The target is butyrophilin 3 from Cypriniformes, the order of fish that includes carps and minnows. The site is mostly a β-sheet face with adjoining loops, where aromatic side chains sit among charged ones.

Target sequence: MKFICVTLLIISGITDSRSEQYKVVGPTDPVFAAAGEDVILPCSVKPNISVVDMRVEWFRPDLKDSQVHLYDDHVDKYTDQIQSYRGRTELNNQELQRGNASLKLSSVRVSDEGRYKCFIQSKYQYDDTTVNVSVEGE

The binder is a 116-residue nanobody, which starts as: QVQLQESGGGLVQAGGSLRLSCAASGNIDSSTLMGWYRQAPGKEREFVAGIRDTVISYADSVKGRFTISRDNAKNTVYLQMNSLKPEDTAVYYCAARDLIRDETYWGQGTQVTVSS

Predicted complex (target, then binder):
Amino acid sequence: MKFICVTLLIISGITDSRSEQYKVVGPTDPVFAAAGEDVILPCSVKPNISVVDMRVEWFRPDLKDSQVHLYDDHVDKYTDQIQSYRGRTELNNQELQRGNASLKLSSVRVSDEGRYKCFIQSKYQYDDTTVNVSVEGE
Amino acid sequence: QVQLQESGGGLVQAGGSLRLSCAASGNIDSSTLMGWYRQAPGKEREFVAGIRDTVISYADSVKGRFTISRDNAKNTVYLQMNSLKPEDTAVYYCAARDLIRDETYWGQGTQVTVSS
């Protein structure tokens, strides 16, 4: 009964009784970058569910104006981004479908060194992880 | 430091309603992640609902029955619990997640008992 199957799928998608439970996972060791190079700040969810419909926020908790990158409502938003990060941050939208929220940080500066949070929030839960970045300059 | 005080727990019959309150003091703002957790006897503490700024999350088991809200003027977070079931019986904890210090502050908990 094709009509019944379509109806059940629509109802199941609306009432999602299965948990979209996930943990946000990042590296345990510092990420090393050289000034002037690009670096990936790793962050993913386990299990590898899509985060396309979720809020993904990268921020530096130690800064007053803390936002490094925001993905929300299916788009990247830059209104509250720290000015020194403008034009230097990118998420890979195709990787979001695979639960990969890693941030590409381009043209790394010594001032980029520090503690970063990857915060991922769905309509069912949230979780976060910390990524420590060490920058070697000269 | 954040200090949290829950209130509004009690005994209620199945199908009834309760409203929990969590009064917060100390260094919090609208960006602080506030939430409710619960722990039934012999079980691990589990997430119930959370609010950060205007973004809200609910555990599957309470979605559609519970509503979290925040009154910033009173520094208070509420949990409106409707259509209560015996499996909702637990100690309910208010929590504040400090993402800067990577710490979670907990209230003392309030007992909710739902009789059949």
């Amino acid at each position: 009964m094709k009509f019944i199957c379509v109806t059940l799928l629509i109802i199941s998608g609306i009432t999602d009784s299965r948990s979209e439970q996930y943990k946000v996972v990042g590296p345990t060791d510092p990420v090393f970058a050289a000034a002037g190079e690009d670096v990936i700040l790793p962050c993913s969810v386990k299990p590898n569910i899509s985060v396309v419909d979720m809020r993904v926020e990268w921020f530096r908790p130690d800064l007053k104006d803390s936002q490094v990158h925001l993905y929300d409502d299916h788009v990247d938003k830059y209104t509250d981004q720290i000015q020194s990060y403008r034009g230097r941050t990118e998420l890979n939208n195709q990787e979001l479908q695979r639960g990969n929220a890693s941030l590409k940080l381009s043209s790394v500066r010594v001032s980029d060194e520090g503690r970063y949070k990857c915060f991922i929030q769905s309509k069912y839960q949230y979780d976060d992880t910390t990524v420590n970045v060490s920058v070697e300059g000269e | 430091q954040v200090q949290l005080q829950e209130s509004g727990g009690g005994l209620v019959q199945a199908g009834g309603s309760l409203r929990l309150s969590c009064a917060a003091s100390g260094n919090i703002d609208s960006s602080t992640l506030m939430g409710w957790y619960r722990q039934a006897p012999g079980k691990e503490r589990e997430f119930v609902a959370g609010i950060r700024d205007t973004v809200i999350s609910y555990a599957d088991s309470v979605k559609g029955r519970f509503t979290i809200s925040r009154d910033n003027a009173k520094n208070t977070v509420y949990l409106q619990m409707n259509s209560l079931k015996p499996e909702d019986t637990a100690v309910y904890y208010c929590a504040a997640r400090d993402l800067i210090r990577d710490e979670t502050y907990w209230g003392q908990g309030t007992q909710v008992t739902v009789s059949s």

Residues are numbered sequentially along each chain, without an antibody numbering scheme. All structures and outcomes here are computed predictions, untested by experiment.

At the outset, the binder's CDR2 runs along target residues Q121 to Q125, while CDR1 and the framework meet target Y126. CDR3 covers target F59 and F119 and forms salt bridges with K117 and D128. Each step mutates the incumbent, the best design so far, and is compared with it.

Here's the takeaway for R52→Q: predicted binding deteriorates sharply. In CDR2, the binder's R52 forms a salt bridge with target E57 and leans on F119, though it also sits near the like-charged R55. With glutamine, no reliable complex emerges. The shorter, neutral side chain may simply be unable to cover the same surface.

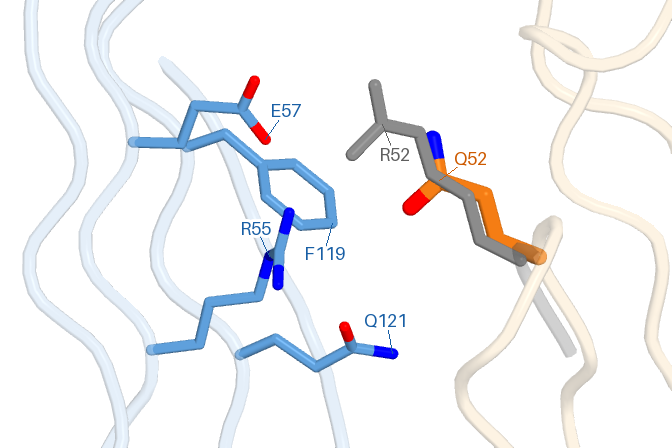
R52→Q beside target R55, E57, F119 and Q121, with the old side chain in gray, the new one in orange and target residues in blue. These views use one predicted model apiece and draw its polar contacts as dashes; the text follows the consensus of the predictions, so the two can differ.

Next, L33→W is examined, and modelled binding is diminished by it. The binder's L33, in CDR1, rests against target F119 and Y126. Tryptophan might seem a natural partner for those rings, but the variant's placement on the target is uncertain. The likely trouble is too much bulk, and the starting design stays.

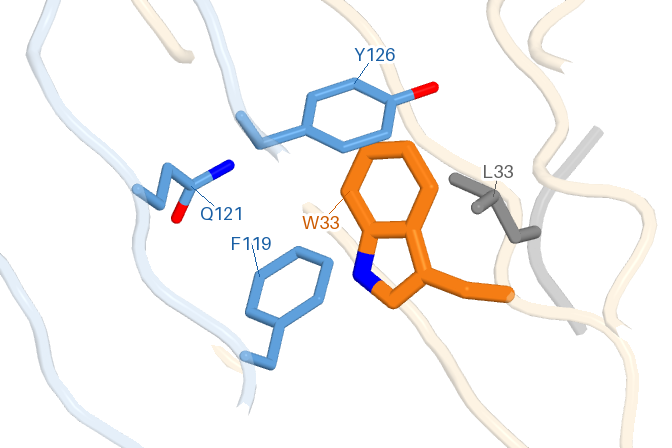
L33→W with target F119, Q121 and Y126.

Here is the call for I56→A + I100→A: predicted binding is up by a wide margin. In CDR2, I56 only grazes target Q121, S122 and K123, and alanine still brushes Q121 and K123. In CDR3, A100 gives up isoleucine's contact with target P61 but keeps the backbone hydrogen bond to R115.

Elsewhere, the binder's R52 gains contact with target F59 and is no longer close to R55, while L99 adds a backbone hydrogen bond to K117. Trimming may let the loops settle more comfortably, though neither mutation can be credited alone. The double mutant becomes the incumbent.

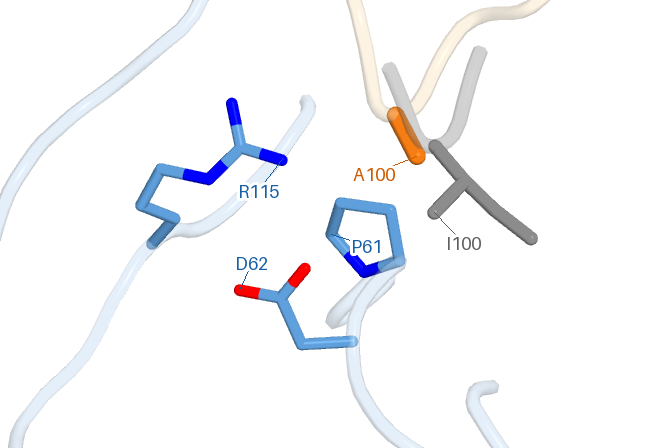
I100→A with target P61, D62 and R115.

The expected consequence of Y58→I is strengthened binding. This CDR2 position hydrogen-bonds to target K123 backbone to backbone, which either residue can do. The binder's K63 picks up a contact with target Y124, but the contacts offer no clear reason to prefer isoleucine. I58 is carried forward.

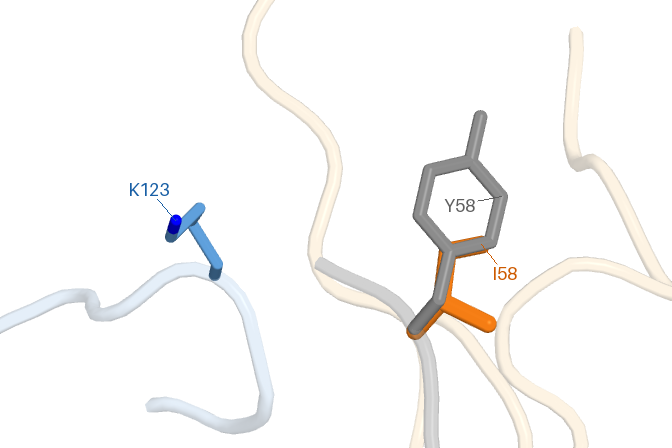
Y58→I next to target K123.

In silico, I58→M should not appreciably alter affinity for the target. Methionine is unbranched and more flexible, yet the same backbone bond to target K123 persists. That fits a contact made by the main chain, with some freedom in the side chain. The incumbent keeps I58.

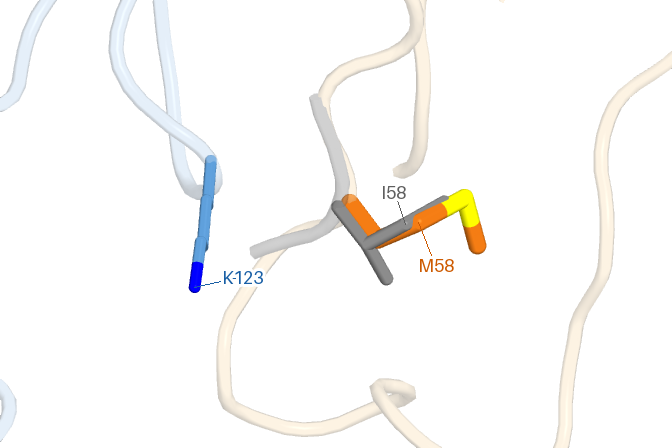
I58→M next to target K123.

Carrying L99→Q, the binder is predicted to be severely impaired in binding relative to the incumbent. Its CDR3 leucine lies against target F59, K117 and D128, and the glutamine variant has no dependable docked structure. Despite the charged neighbors, this spot probably calls for a nonpolar group that fits against the F59 ring and the lysine's hydrocarbon stem.

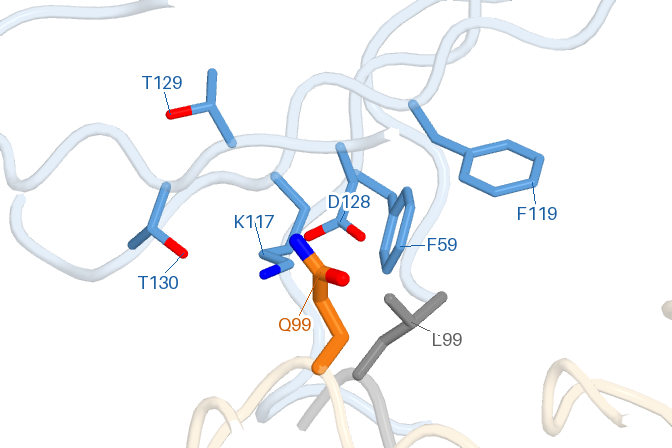
L99→Q laid onto the earlier design's pose, with target F59, K117, F119, D128, T129 and T130.

For V55→I, the takeaway is that computed binding holds steady. The binder's V55, in CDR2, nestles against target R55 and Q121 and makes a backbone hydrogen bond to Q121. Isoleucine keeps that bond and the R55 contact but loses the packing against Q121, while binder L99 gains contact with F119. The extra carbon brings no net benefit, so V55 stays.

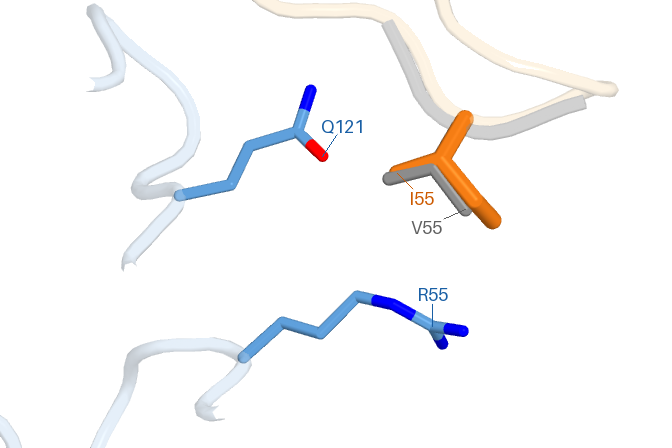
V55→I with target R55 and Q121.

When R52→Y is examined, predicted binding is essentially unaffected. Tyrosine gives up the salt bridge to target E57 and the contact with F59, retaining the one with F119. So the charge appears dispensable if the replacement is suitable. Arginine and tyrosine both offer a long reach and a flat group to lay against a ring, which may be what glutamine lacks. The incumbent retains R52.

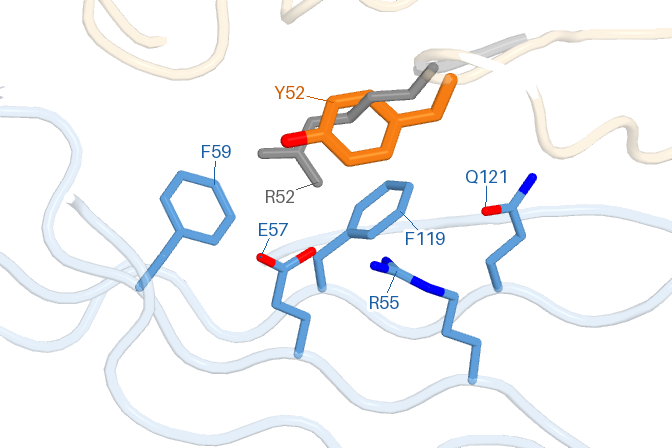
R52→Y with target R55, E57, F59, F119 and Q121.

The call for G50→S + L99→I is that modelled binding is down steeply. The binder's G50, in CDR2, just skims target Y126, and L99 lies against F59, K117 and D128. No trustworthy arrangement is found for the double mutant. Serine adds a side chain where there was none, and isoleucine moves leucine's branch closer to the backbone. Either could spoil a close fit, and this step cannot separate them.

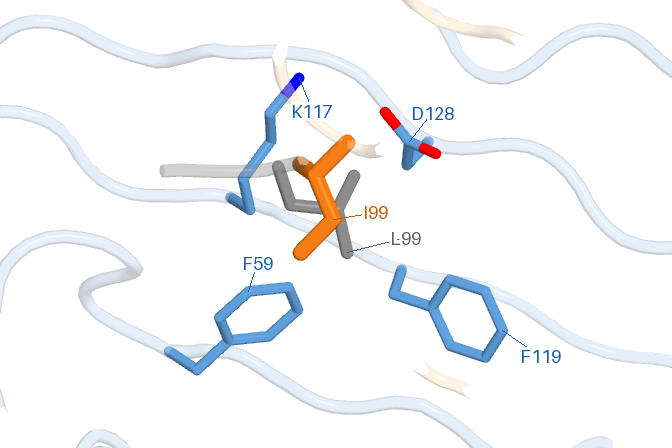
L99→I with target F59, K117, F119 and D128.

The predicted consequence of S57→T is weakened binding. In CDR2, the binder's S57 hydrogen-bonds to target Q121 and to the backbone of S122, while tucking against Y124, Q125 and Y126. Threonine keeps all of this except the bond to S122. Its added methyl group plausibly keeps the hydroxyl from lining up in this turn of the target, and serine remains.

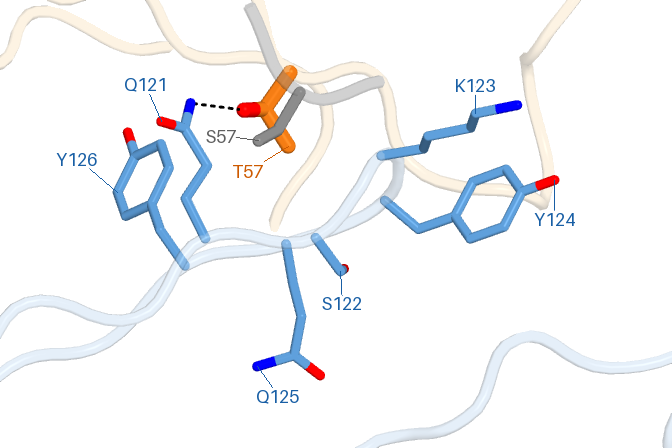
S57→T with target Q121, S122, K123, Y124, Q125 and Y126.

In silico, G35→L should greatly lower affinity for the target. The binder's G35, in CDR1, has only a glancing contact with target Y126, whereas leucine presses against that ring. Binder L99 gains contact with F119, but S57 loses its own with Y126. What looks like a gap to fill may be room that the tyrosine needs.

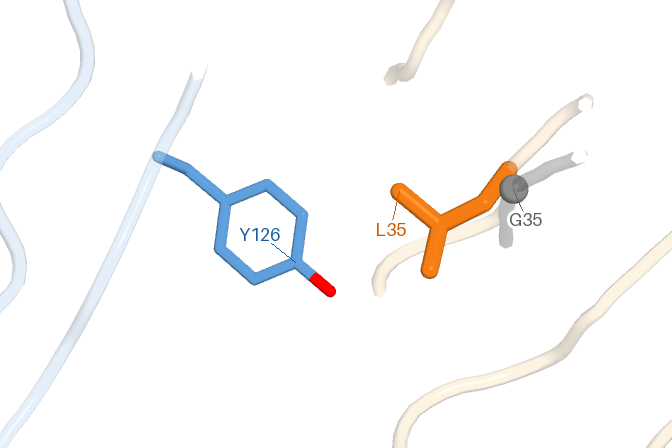
G35→L beside target Y126.

With G35→Y, the binder's predicted binding is again badly impaired. The new ring makes contact with target Y126, and binder K63 loses touch with Y124. Aliphatic and aromatic replacements fare alike, which points to size as the problem. The incumbent keeps its glycine.

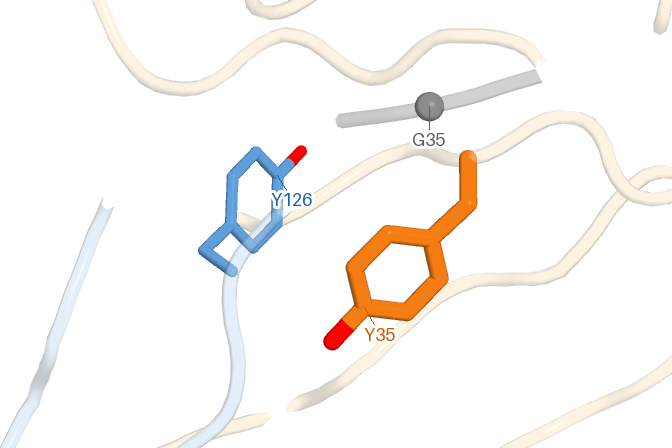
G35→Y beside target Y126.

Here's the takeaway for G50→R: computed binding deteriorates drastically. Where the binder's glycine lightly meets target Y126, arginine brings a long, charged chain, and the complex can no longer be placed with confidence. Crowding near Y126 is a reasonable inference. It would also fit the earlier result with serine, although that variant carried a second mutation.

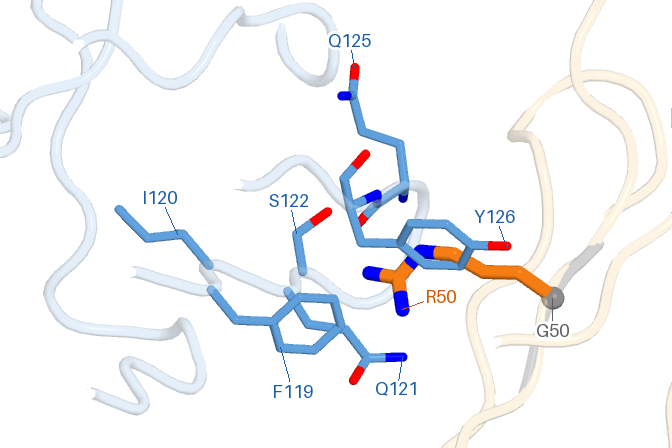
G50→R laid onto the earlier design's pose, with target F119, I120, Q121, S122, Q125 and Y126.

Here R52→I is examined, and predicted binding is heavily diminished. Arginine's salt bridge to target E57 and its packing against F59 and F119 give way to faint contacts with F119 and Q121. Being hydrophobic is evidently not enough. Together with glutamine and tyrosine, this suggests that binder position 52 needs the size and reach to lie against F119.

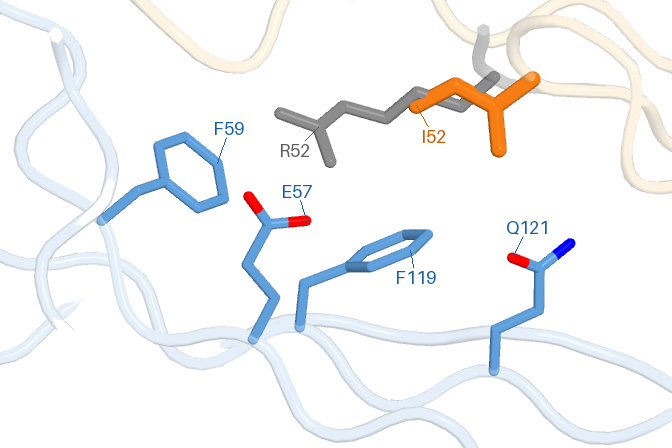
R52→I with target E57, F59, F119 and Q121.

Here is the call for L33→A: modelled binding is up. Alanine keeps leucine's contact with target Y126 and gives up F119, which binder L99 now reaches. Meanwhile, binder S57 loses contact with Y126 and K63 with Y124. Since tryptophan is unfavorable here, a smaller residue probably eases the fit around the target's rings. A33 joins the incumbent.

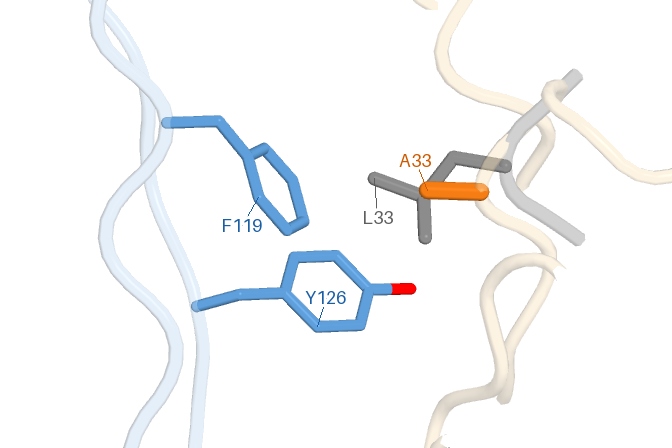
L33→A with target F119 and Y126.

The best design overall carries L33→A + I56→A + Y58→I + I100→A. It is predicted to bind far better than the start, and its interface is modelled with confidence.

Final sequence: QVQLQESGGGLVQAGGSLRLSCAASGNIDSSTAMGWYRQAPGKEREFVAGIRDTVASIADSVKGRFTISRDNAKNTVYLQMNSLKPEDTAVYYCAARDLARDETYWGQGTQVTVSS

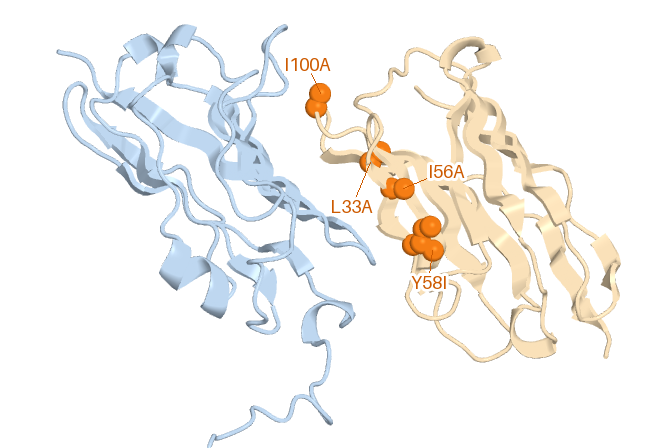
The whole final complex, with the target in pale blue, the binder in pale orange and the side chains that differ from the start as orange spheres.

The predictions favor a binder that covers target F59 and F119 while leaving room for Y126. Leucine at binder position 99 and a long, flat-ended residue at 52 supply that cover. Arginine at 52 also pairs with target E57, though tyrosine does about as well. Around Y126, the preference is for alanine at 33 and glycine at 35 and 50, with F47 from the framework resting against the ring.

Along the target's Q121 to Q125 stretch, the favored arrangement uses serine at 57 for its hydrogen bonds and the backbone at 55 and 58. Valine or isoleucine serves at 55, and isoleucine or methionine at 58. Alanines at 56 and 100 are favored as a pair. Binder R97 and D102 retain their salt bridges to target D128 and K117, although neither position was varied.

The changes to avoid, by these predictions, are bulk at 33, 35 or 50, glutamine or isoleucine at 52, threonine at 57 and glutamine at 99.